The binder covered a largely hydrophobic surface of its target, a thioredoxin-like fold domain-containing protein from unclassified Candidatus Gracilibacteria. There, strands bearing aromatic, aliphatic and acidic side chains lay beside a helix and the loop that followed it. The binder was a nanobody of 118 residues, and both chains are numbered sequentially here, without an antibody numbering scheme. All structures and binding outcomes were computed by a model, and none was measured.

The target sequence was: MKVKIYGEGAEAQELLDKVNNSLEDLGLSDFMEVEVTMDEELKNSLSISKTPALIIEEEAIDFRDTIFEGIVPSDEEVKSMFISIIGGGGESSGGCSSGSCGTCSTGCH

The starting design was: QVQLQESGGGLVQAGGSLRLSCTTSGFTFNIFYLSWFRQAPGEEREFVGRIIPLFDNTRYADSVKGRFTISRDNAKNTFYLQMNSLKTEDTAVYYCAALEGGILRYYWGQGTQVTVSS

Predicted structure:
């Protein structure tokens, strides 16, 4: 999976920093490539009209689209985006498989 | 079991309006990306528009831009396609398709027929 940031300047750098921080926090930095670009082919093929824009590419399912443009979301919104795409919010199974739910109330889901 | 079910299709006169619904159920993870496609007889499926729910971000094909609007009702797990100023060229079977996050798998509805008469 590849993350492309279309744009340049201060806002593109701010978005890049948030993306890199989110991937680091999620332990995804080795699994995702991040690129800042002004490639005209990318702009034209996706009809990008505002900067910065964030694009996700996944060849396995032939997916390539602009997720947002013309904004720099909050750190929490960027992190939520990656969780939505890759993390899959499935149950953290096995944490309380020992059956001690009466004593570990916060970890029993 | 994951289900997408389109409804709201039918016969409408040119210049009229119709609202399609895509009711979703059975997803383990979130719906990251929801699209509408259409297919006329003998033609390939054509992209109509899509929404990215997290950002409420919509995009439309040029052929429908300004006439069609995608929206959602989270309480009903339903996405809508509002179709205004309908033309005979809009006659097709309309499909919704959802990309489930995490596993990045597409799911398709069975489609609903829209027929626009002159």
């Amino acid at each position: 999976m590849k993350v492309k940031i279309y744009g340049e300047g201060a806002e593109a750098q701010e978005l890049l920093d948030k993306v890199n921080n989110s991937l680091e926090d999620l332990g995804l930095s080795d699994f995702m490539e991040v690129e800042v670009t002004m490639d005209e082919e990318l702009k034209n093929s996706l009809s990008i009209s505002k900067t910065p824009a964030l694009i996700i590419e996944e060849e396995a399912i032939d997916f390539r689209d602009t997720i947002f443009e013309g904004i720099v979301p909050s750190d929490e919104e960027v992190k939520s985006m990656f969780i939505s795409i890759i993390g899959g919010g499935g149950e953290s199974s096995g944490g309380c498989s020992s059956g001690s739910c009466g004593t570990c109330s916060t970890g029993c889901h | 079991q994951v289900q997408l079910q389109e409804s709201g299709g039918g016969l409408v006169q040119a210049g009229g309006s119709l609202r399609l619904s895509c009711t979703t159920s059975g997803f383990t993870f979130n719906i990251f990306y929801l699209s509408w496609f259409r297919q006329a007889p003998g033609e390939e499926r054509e992209f109509v528009g899509r929404i990215i729910p997290l950002f409420d971000n919509t995009r439309y094909a040029d052929s429908v831009k300004g006439r069609f609007t995608i929206s959602r009702d989270n309480a009903k797990n339903t996405f809508y396609l509002q179709m205004n100023s309908l033309k005979t060229e809009d006659t097709a079977v309309y499909y919704c398709a959802a990309l489930e996050g995490g596993i990045l798998r597409y799911y398709w509805g069975q489609g609903t027929q829209v027929t626009v008469s002159s």

In the starting complex, the binder's Y33 and R50 converged on the target's D65. Binder residues F32, I52, L54 and F55 spread over a patch that included target I67 and M81, while L99, G102 and L104 in CDR3 reached target I61, F63 and I85. Each step changed the best design so far, called the baseline, and was compared with it.

The predicted effect of Y33F was strongly unfavorable for binding. In CDR1, Y33 had rested against target F63 and D65 and formed a hydrogen bond with D65. Phenylalanine kept the ring but lacked the hydroxyl, and the variant could not be placed on the target with confidence, which suggested that the hydrogen bond was valuable.

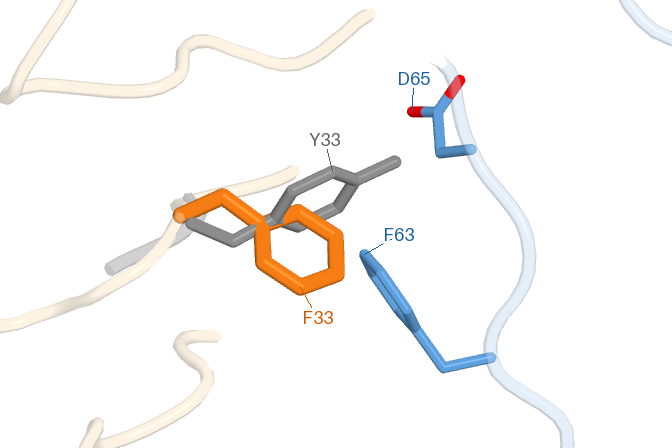
Y33F is laid onto the baseline pose near F63 and D65, with the old side chain gray, the new one orange and target residues blue. In every panel, a dashed line is a polar contact in that particular model; the description keeps to bonds found in a majority of the models.

N30S/Y33S appeared highly detrimental to modelled binding. These changes shortened two CDR1 side chains: N30, which had touched target S84, and Y33, which had spanned target F63 and D65. No reliable complex emerged. Serine was probably too short to replace the tyrosine, but this step could not separate the two changes.

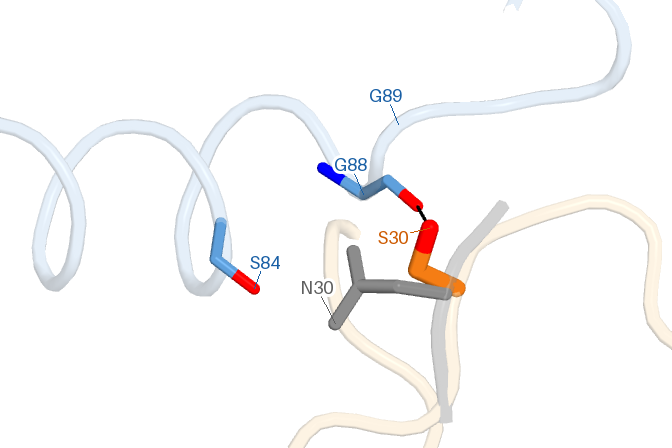
N30S is shown with target residues S84, G88 and G89.

The L54M variant was compared with the baseline, and its predicted binding was judged better. In CDR2, methionine lay against the same target helix residues as leucine had, S80 and M81, and its flexible, unbranched chain may have fitted them more comfortably. Elsewhere, binder R59 gained a hydrogen bond to the backbone of target S47, while binder F32 lost contact with target S84. L54M was carried forward.

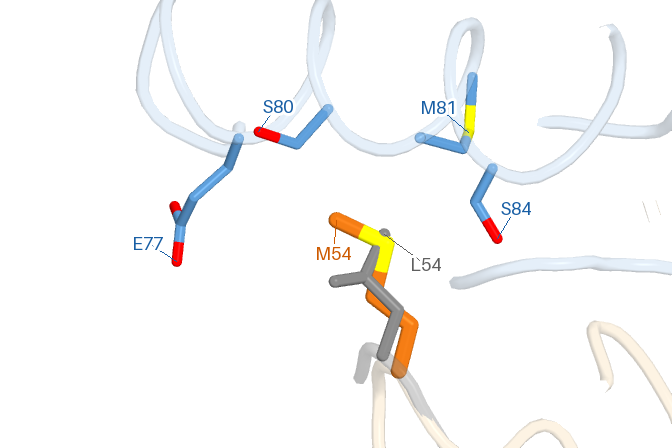
L54M is shown beside target residues E77, S80, M81 and S84.

For R50Q, the computed effect on binding was very unfavorable. R50 in CDR2 had formed a salt bridge with target D65 and a hydrogen bond to the backbone of target T66. Glutamine, shorter and uncharged, presumably could not sustain this pair of interactions, and the binder's placement became uncertain.

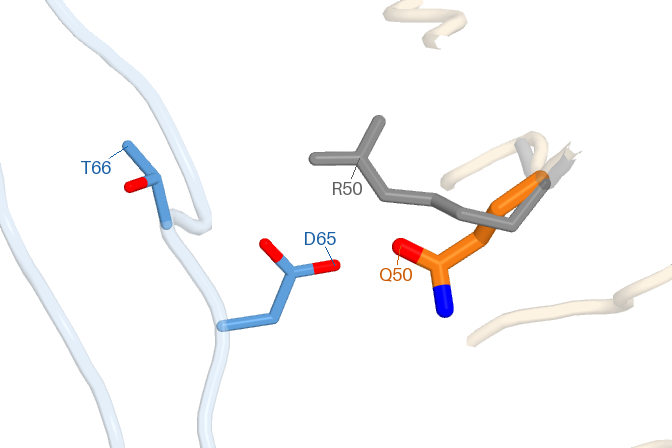
R50Q is superimposed on the baseline pose beside target D65 and T66.

Y33S alone appeared severely detrimental to predicted binding. It removed the ring that had covered target F63 and D65, together with the reach that had brought a hydroxyl to D65, and no dependable pose was found. This change could therefore have been enough to account for the earlier N30S/Y33S result.

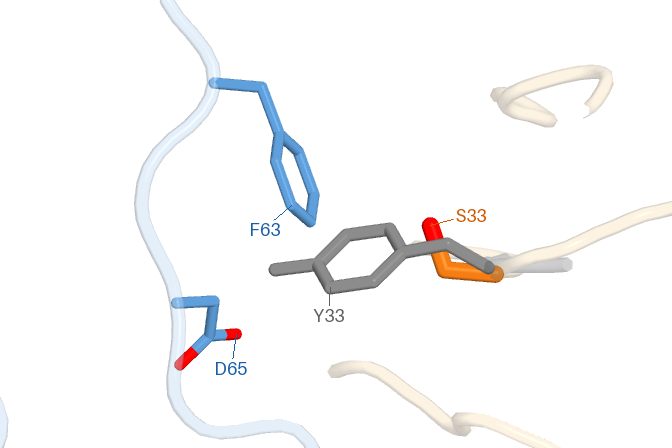
Y33S is laid onto the baseline pose next to target F63 and D65.

When F55Y was set against the baseline, its modelled binding was judged far worse. F55 in CDR2 had nestled among target I67, F68, P73 and M81, whereas the tyrosine variant had no convincing placement. These nonpolar side chains offered no hydrogen-bonding partner of any strength, so burying a hydroxyl among them was probably costly.

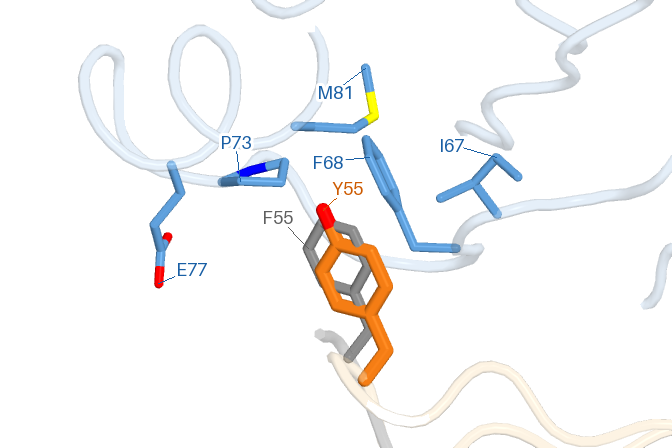
F55Y is shown among target residues I67, F68, P73, E77 and M81.

The predicted effect of N57F/R105K was favorable for binding. In CDR2, N57 had made a hydrogen bond to the backbone of target I67, and F57 instead lay along the strand across T66, I67, F68 and E69. Position 105 in CDR3 had no persistent target contact as either arginine or lysine. The broad aromatic contact was thus the likelier explanation, although it was not isolated. Both changes joined L54M in the baseline.

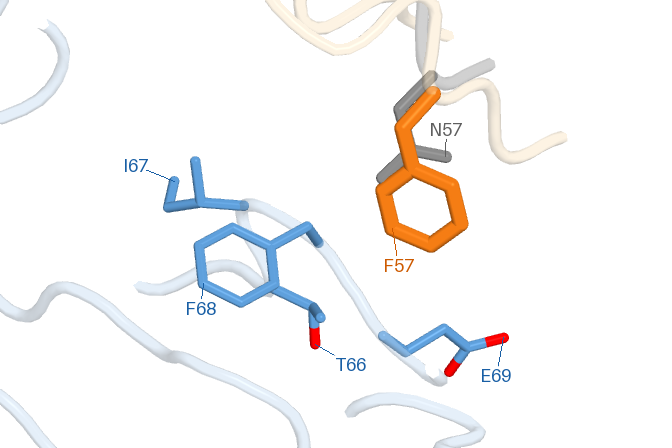
N57F is shown along target residues T66, I67, F68 and E69.

F32T/R59E appeared strongly detrimental to computed binding. F32 in CDR1 had covered target I67, M81, S84 and I85, whereas threonine offered only a hydrogen bond to S84. R59 in CDR2, by now in a salt bridge with target D65, became a glutamate close to the like charge of target E69. The binder shifted, and its Y33 left target F63 and D65 for I67. Lost hydrophobic burial and charge repulsion may both have contributed.

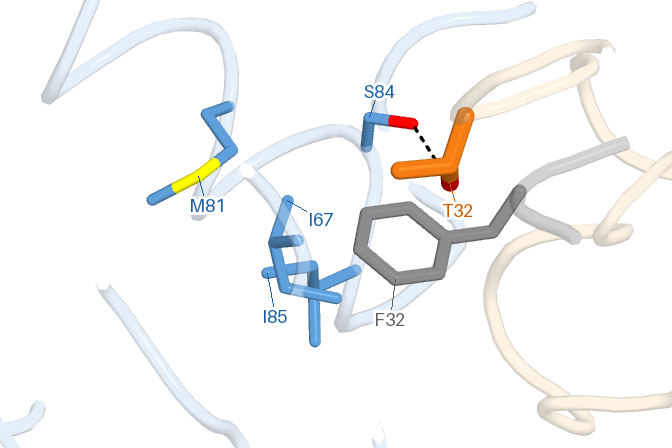
F32T is shown with target residues I67, M81, S84 and I85.

The Y106L variant was assessed against the baseline, and its predicted binding was much worse. Y106 in CDR3 had leaned on target I61, and with leucine the model found no trustworthy arrangement. That contact alone did not explain so large a loss, since leucine is also suited to nonpolar packing.

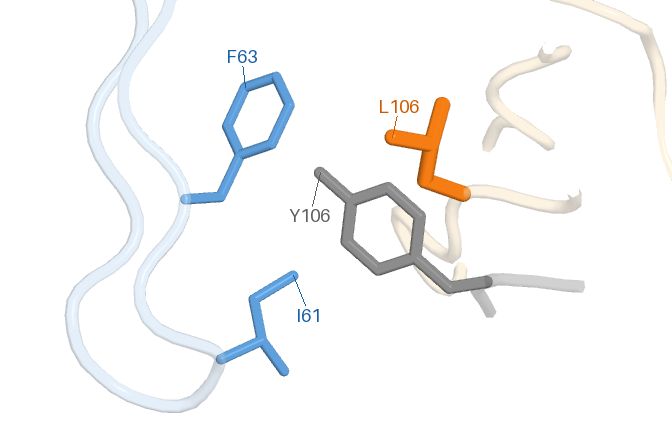
Y106L is shown near target residues I61 and F63.

The computed effect of Y33S, now made in the baseline carrying N57F/R105K, was again very unfavorable for binding. Without the tyrosine that had engaged target F63 and D65, the complex could not be modelled reliably. The added strand contacts of binder F57 apparently did not compensate.

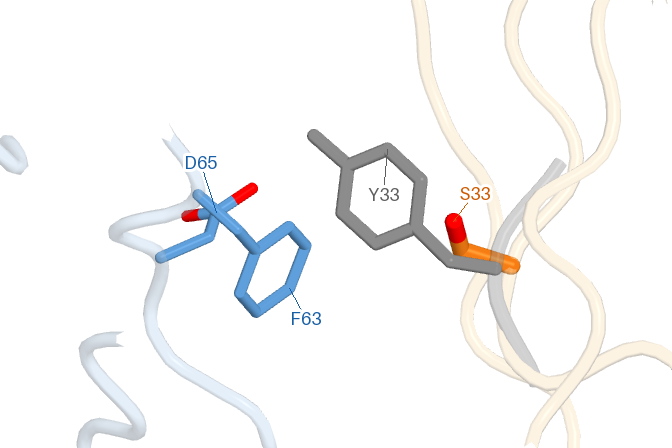
Y33S is overlaid on the baseline pose with target F63 and D65.

R50T appeared highly detrimental to modelled binding. Threonine had neither the charge with which arginine had paired with target D65 nor the length with which it had reached the T66 backbone, and the pose was left in doubt. Together with R50Q, this implied that polarity alone was insufficient here.

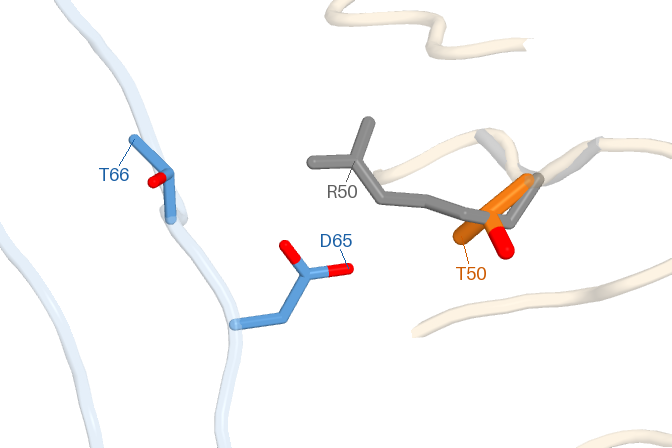
R50T is laid onto the baseline pose near target D65 and T66.

The G102W variant was compared with the baseline, and its predicted binding was judged about equivalent. In CDR3, the glycine's backbone hydrogen bond to the backbone of target I85 gave way to tryptophan packing against I86. Binder F29 gained contact with target G87, while binder N30 and L99 lost target S84 and I61, respectively. Gains and losses may have cancelled, and the change was not kept.

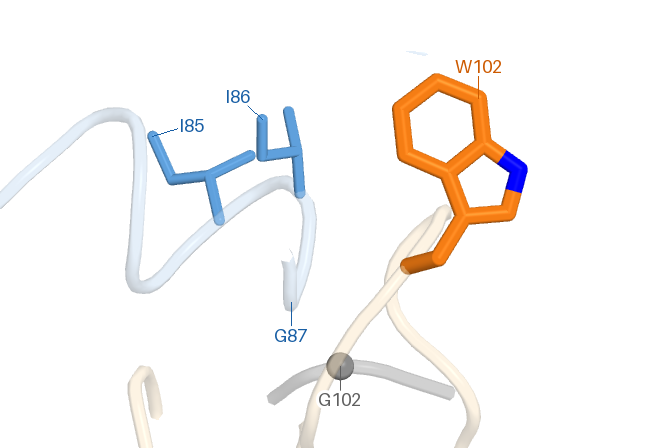
G102W is shown beside target residues I85, I86 and G87.

For F57Y/L104T, the predicted effect on binding was strongly unfavorable. One change added a hydroxyl to the ring lying across target T66 to E69. The other put a smaller, polar residue in place of the CDR3 leucine that had touched target M1 and I85. No credible pose resulted, and either change could have disturbed the packing.

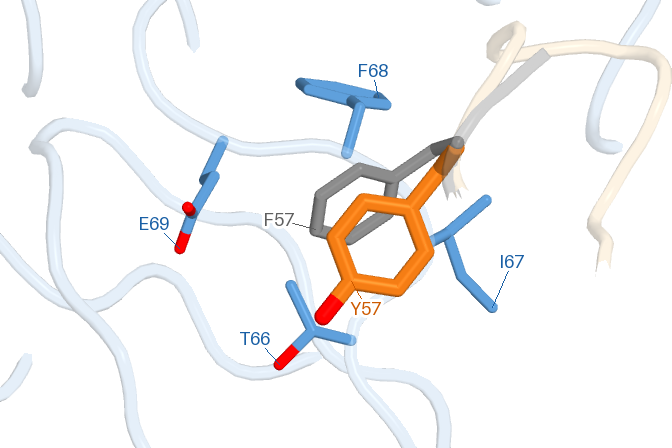
F57Y is superimposed on the baseline pose along target T66, I67, F68 and E69.

Y33M/G102L appeared detrimental to computed binding. M33 still lay against target F63 and D65 but lacked the hydrogen bond, and L102 exchanged the backbone bond to target I85 for contact with I86 and G87. Binder L104 gained target E58 and I61, while binder N30 and F32 lost some contact with the helix. The setback was milder than with other replacements of Y33, so its hydrogen bond seemed helpful without being strictly required for a pose, although neither change was isolated.

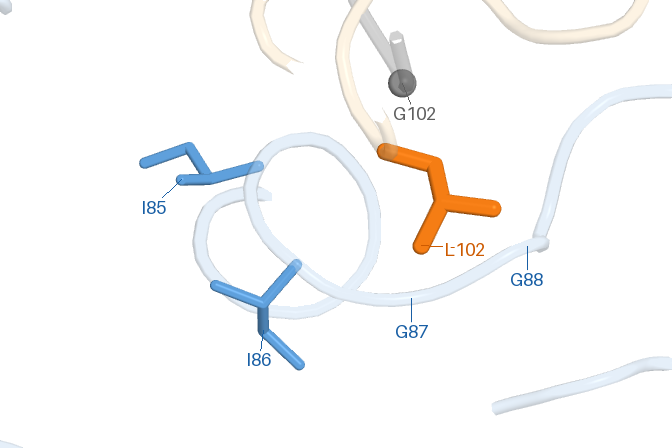
G102L is shown with target residues I85, I86, G87 and G88.

When R59L/G102F was weighed against the baseline, its modelled binding was judged far worse. R59 had paired with target D65 and G102 had bonded to the backbone of target I85, but the variant could not be positioned with any certainty. Because position 102 had tolerated tryptophan, the loss of arginine was the more plausible cause, though an unproven one.

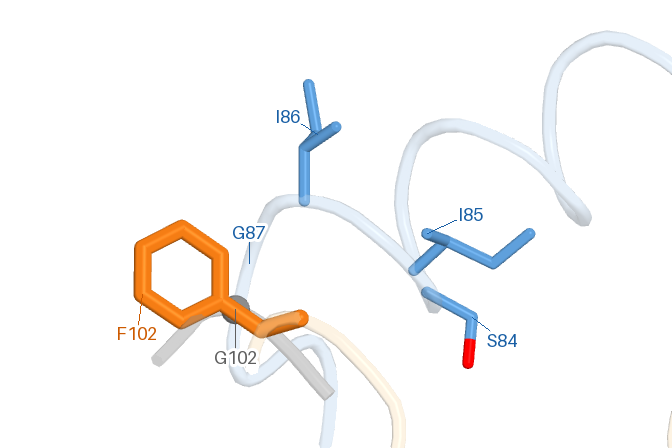
G102F is shown near target residues S84, I85, I86 and G87.

The predicted effect of F55E was very unfavorable for binding. A carboxylate replaced the ring that had sat among target I67, F68, P73 and M81, and no reliable complex was obtained. As with F55Y, the likely difficulty was a polar group in nonpolar surroundings, here compounded by a charge and the loss of the ring.

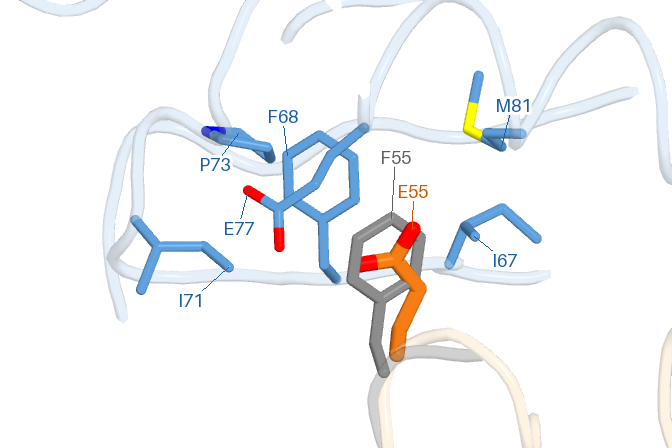
F55E is laid onto the baseline pose among target I67, F68, I71, P73, E77 and M81.

F32G/R59P appeared severely detrimental to modelled binding. Glycine replaced the packing of F32 with a backbone hydrogen bond to target S84, and proline touched target F68 where arginine had paired with D65. The binder moved, its Y33 leaving target F63 and D65 for I67 and I85, and its M54 losing target M81. The resemblance to F32T/R59E suggested that F32, R59 or both helped to set the binder's orientation.

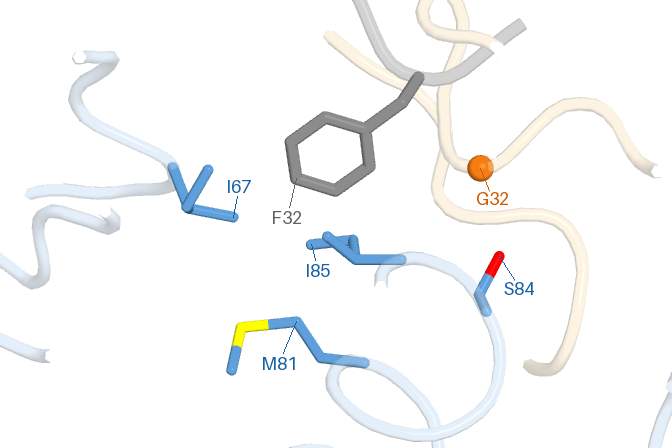
F32G is shown with target residues I67, M81, S84 and I85.

The N30S variant was compared with the baseline, and its predicted binding was judged better. N30 in CDR1 had rested against target S84 and formed a hydrogen bond with it, whereas serine only grazed that residue, so the contacts did not explain the gain. The result did support Y33S as the harmful part of the earlier N30S/Y33S pair. N30S was retained.

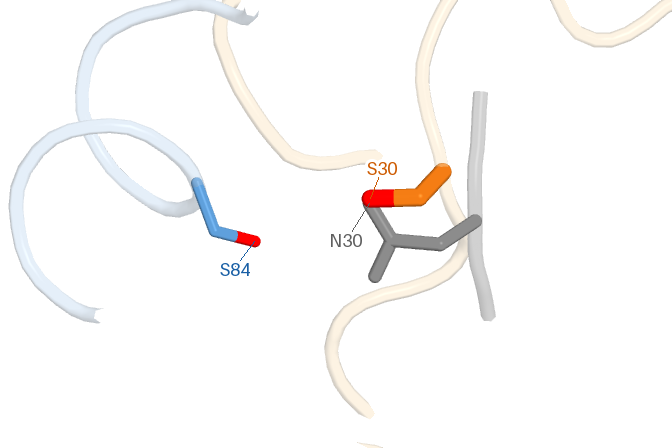
N30S is shown beside target residue S84.

The best design overall carried N30S/L54M/N57F/R105K. Its predicted binding was far better than that of the starting design, and its interface was modelled with confidence.

Its sequence was: QVQLQESGGGLVQAGGSLRLSCTTSGFTFSIFYLSWFRQAPGEEREFVGRIIPMFDFTRYADSVKGRFTISRDNAKNTFYLQMNSLKTEDTAVYYCAALEGGILKYYWGQGTQVTVSS

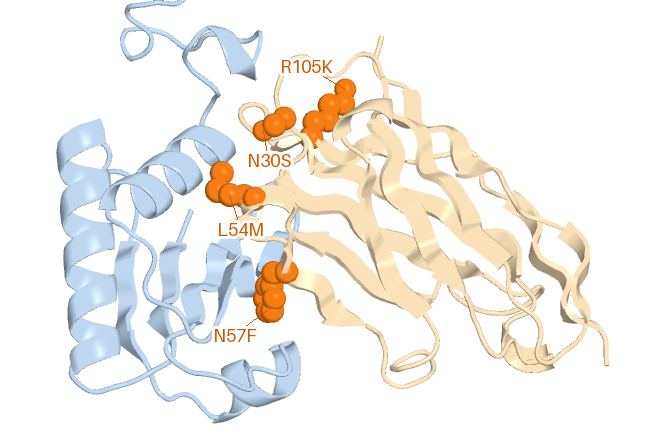
The whole final complex is shown with the target pale blue, the binder pale orange and the side chains that differ from the start as orange spheres.

Taken together, the predictions favored a binder with a polar anchor beside a broad hydrophobic face. The anchor centered on target D65, which was best met by a tyrosine at binder position 33 and an arginine at 50. Arginine also seemed preferable at 59, where it finally paired with target E69 and bonded to the backbone of L46 and S47, although it was never changed alone.

For the face, the predictions favored phenylalanine at binder position 55 against target I67, F68, P73 and M81, methionine at 54 against the helix, and tyrosine over leucine at 106 beside target I61. On the weaker evidence of paired changes, they also favored phenylalanines at 32 and 57 and leucine at 104. At the margins, serine was preferred to asparagine at 30, and tryptophan at 102 offered no advantage over glycine. The predictions argued against removing the charge of binder R50 or the hydroxyl of Y33, against shrinking the aromatic side chains of the interface, and against bringing a hydroxyl or a carboxylate into the nonpolar site occupied by F55.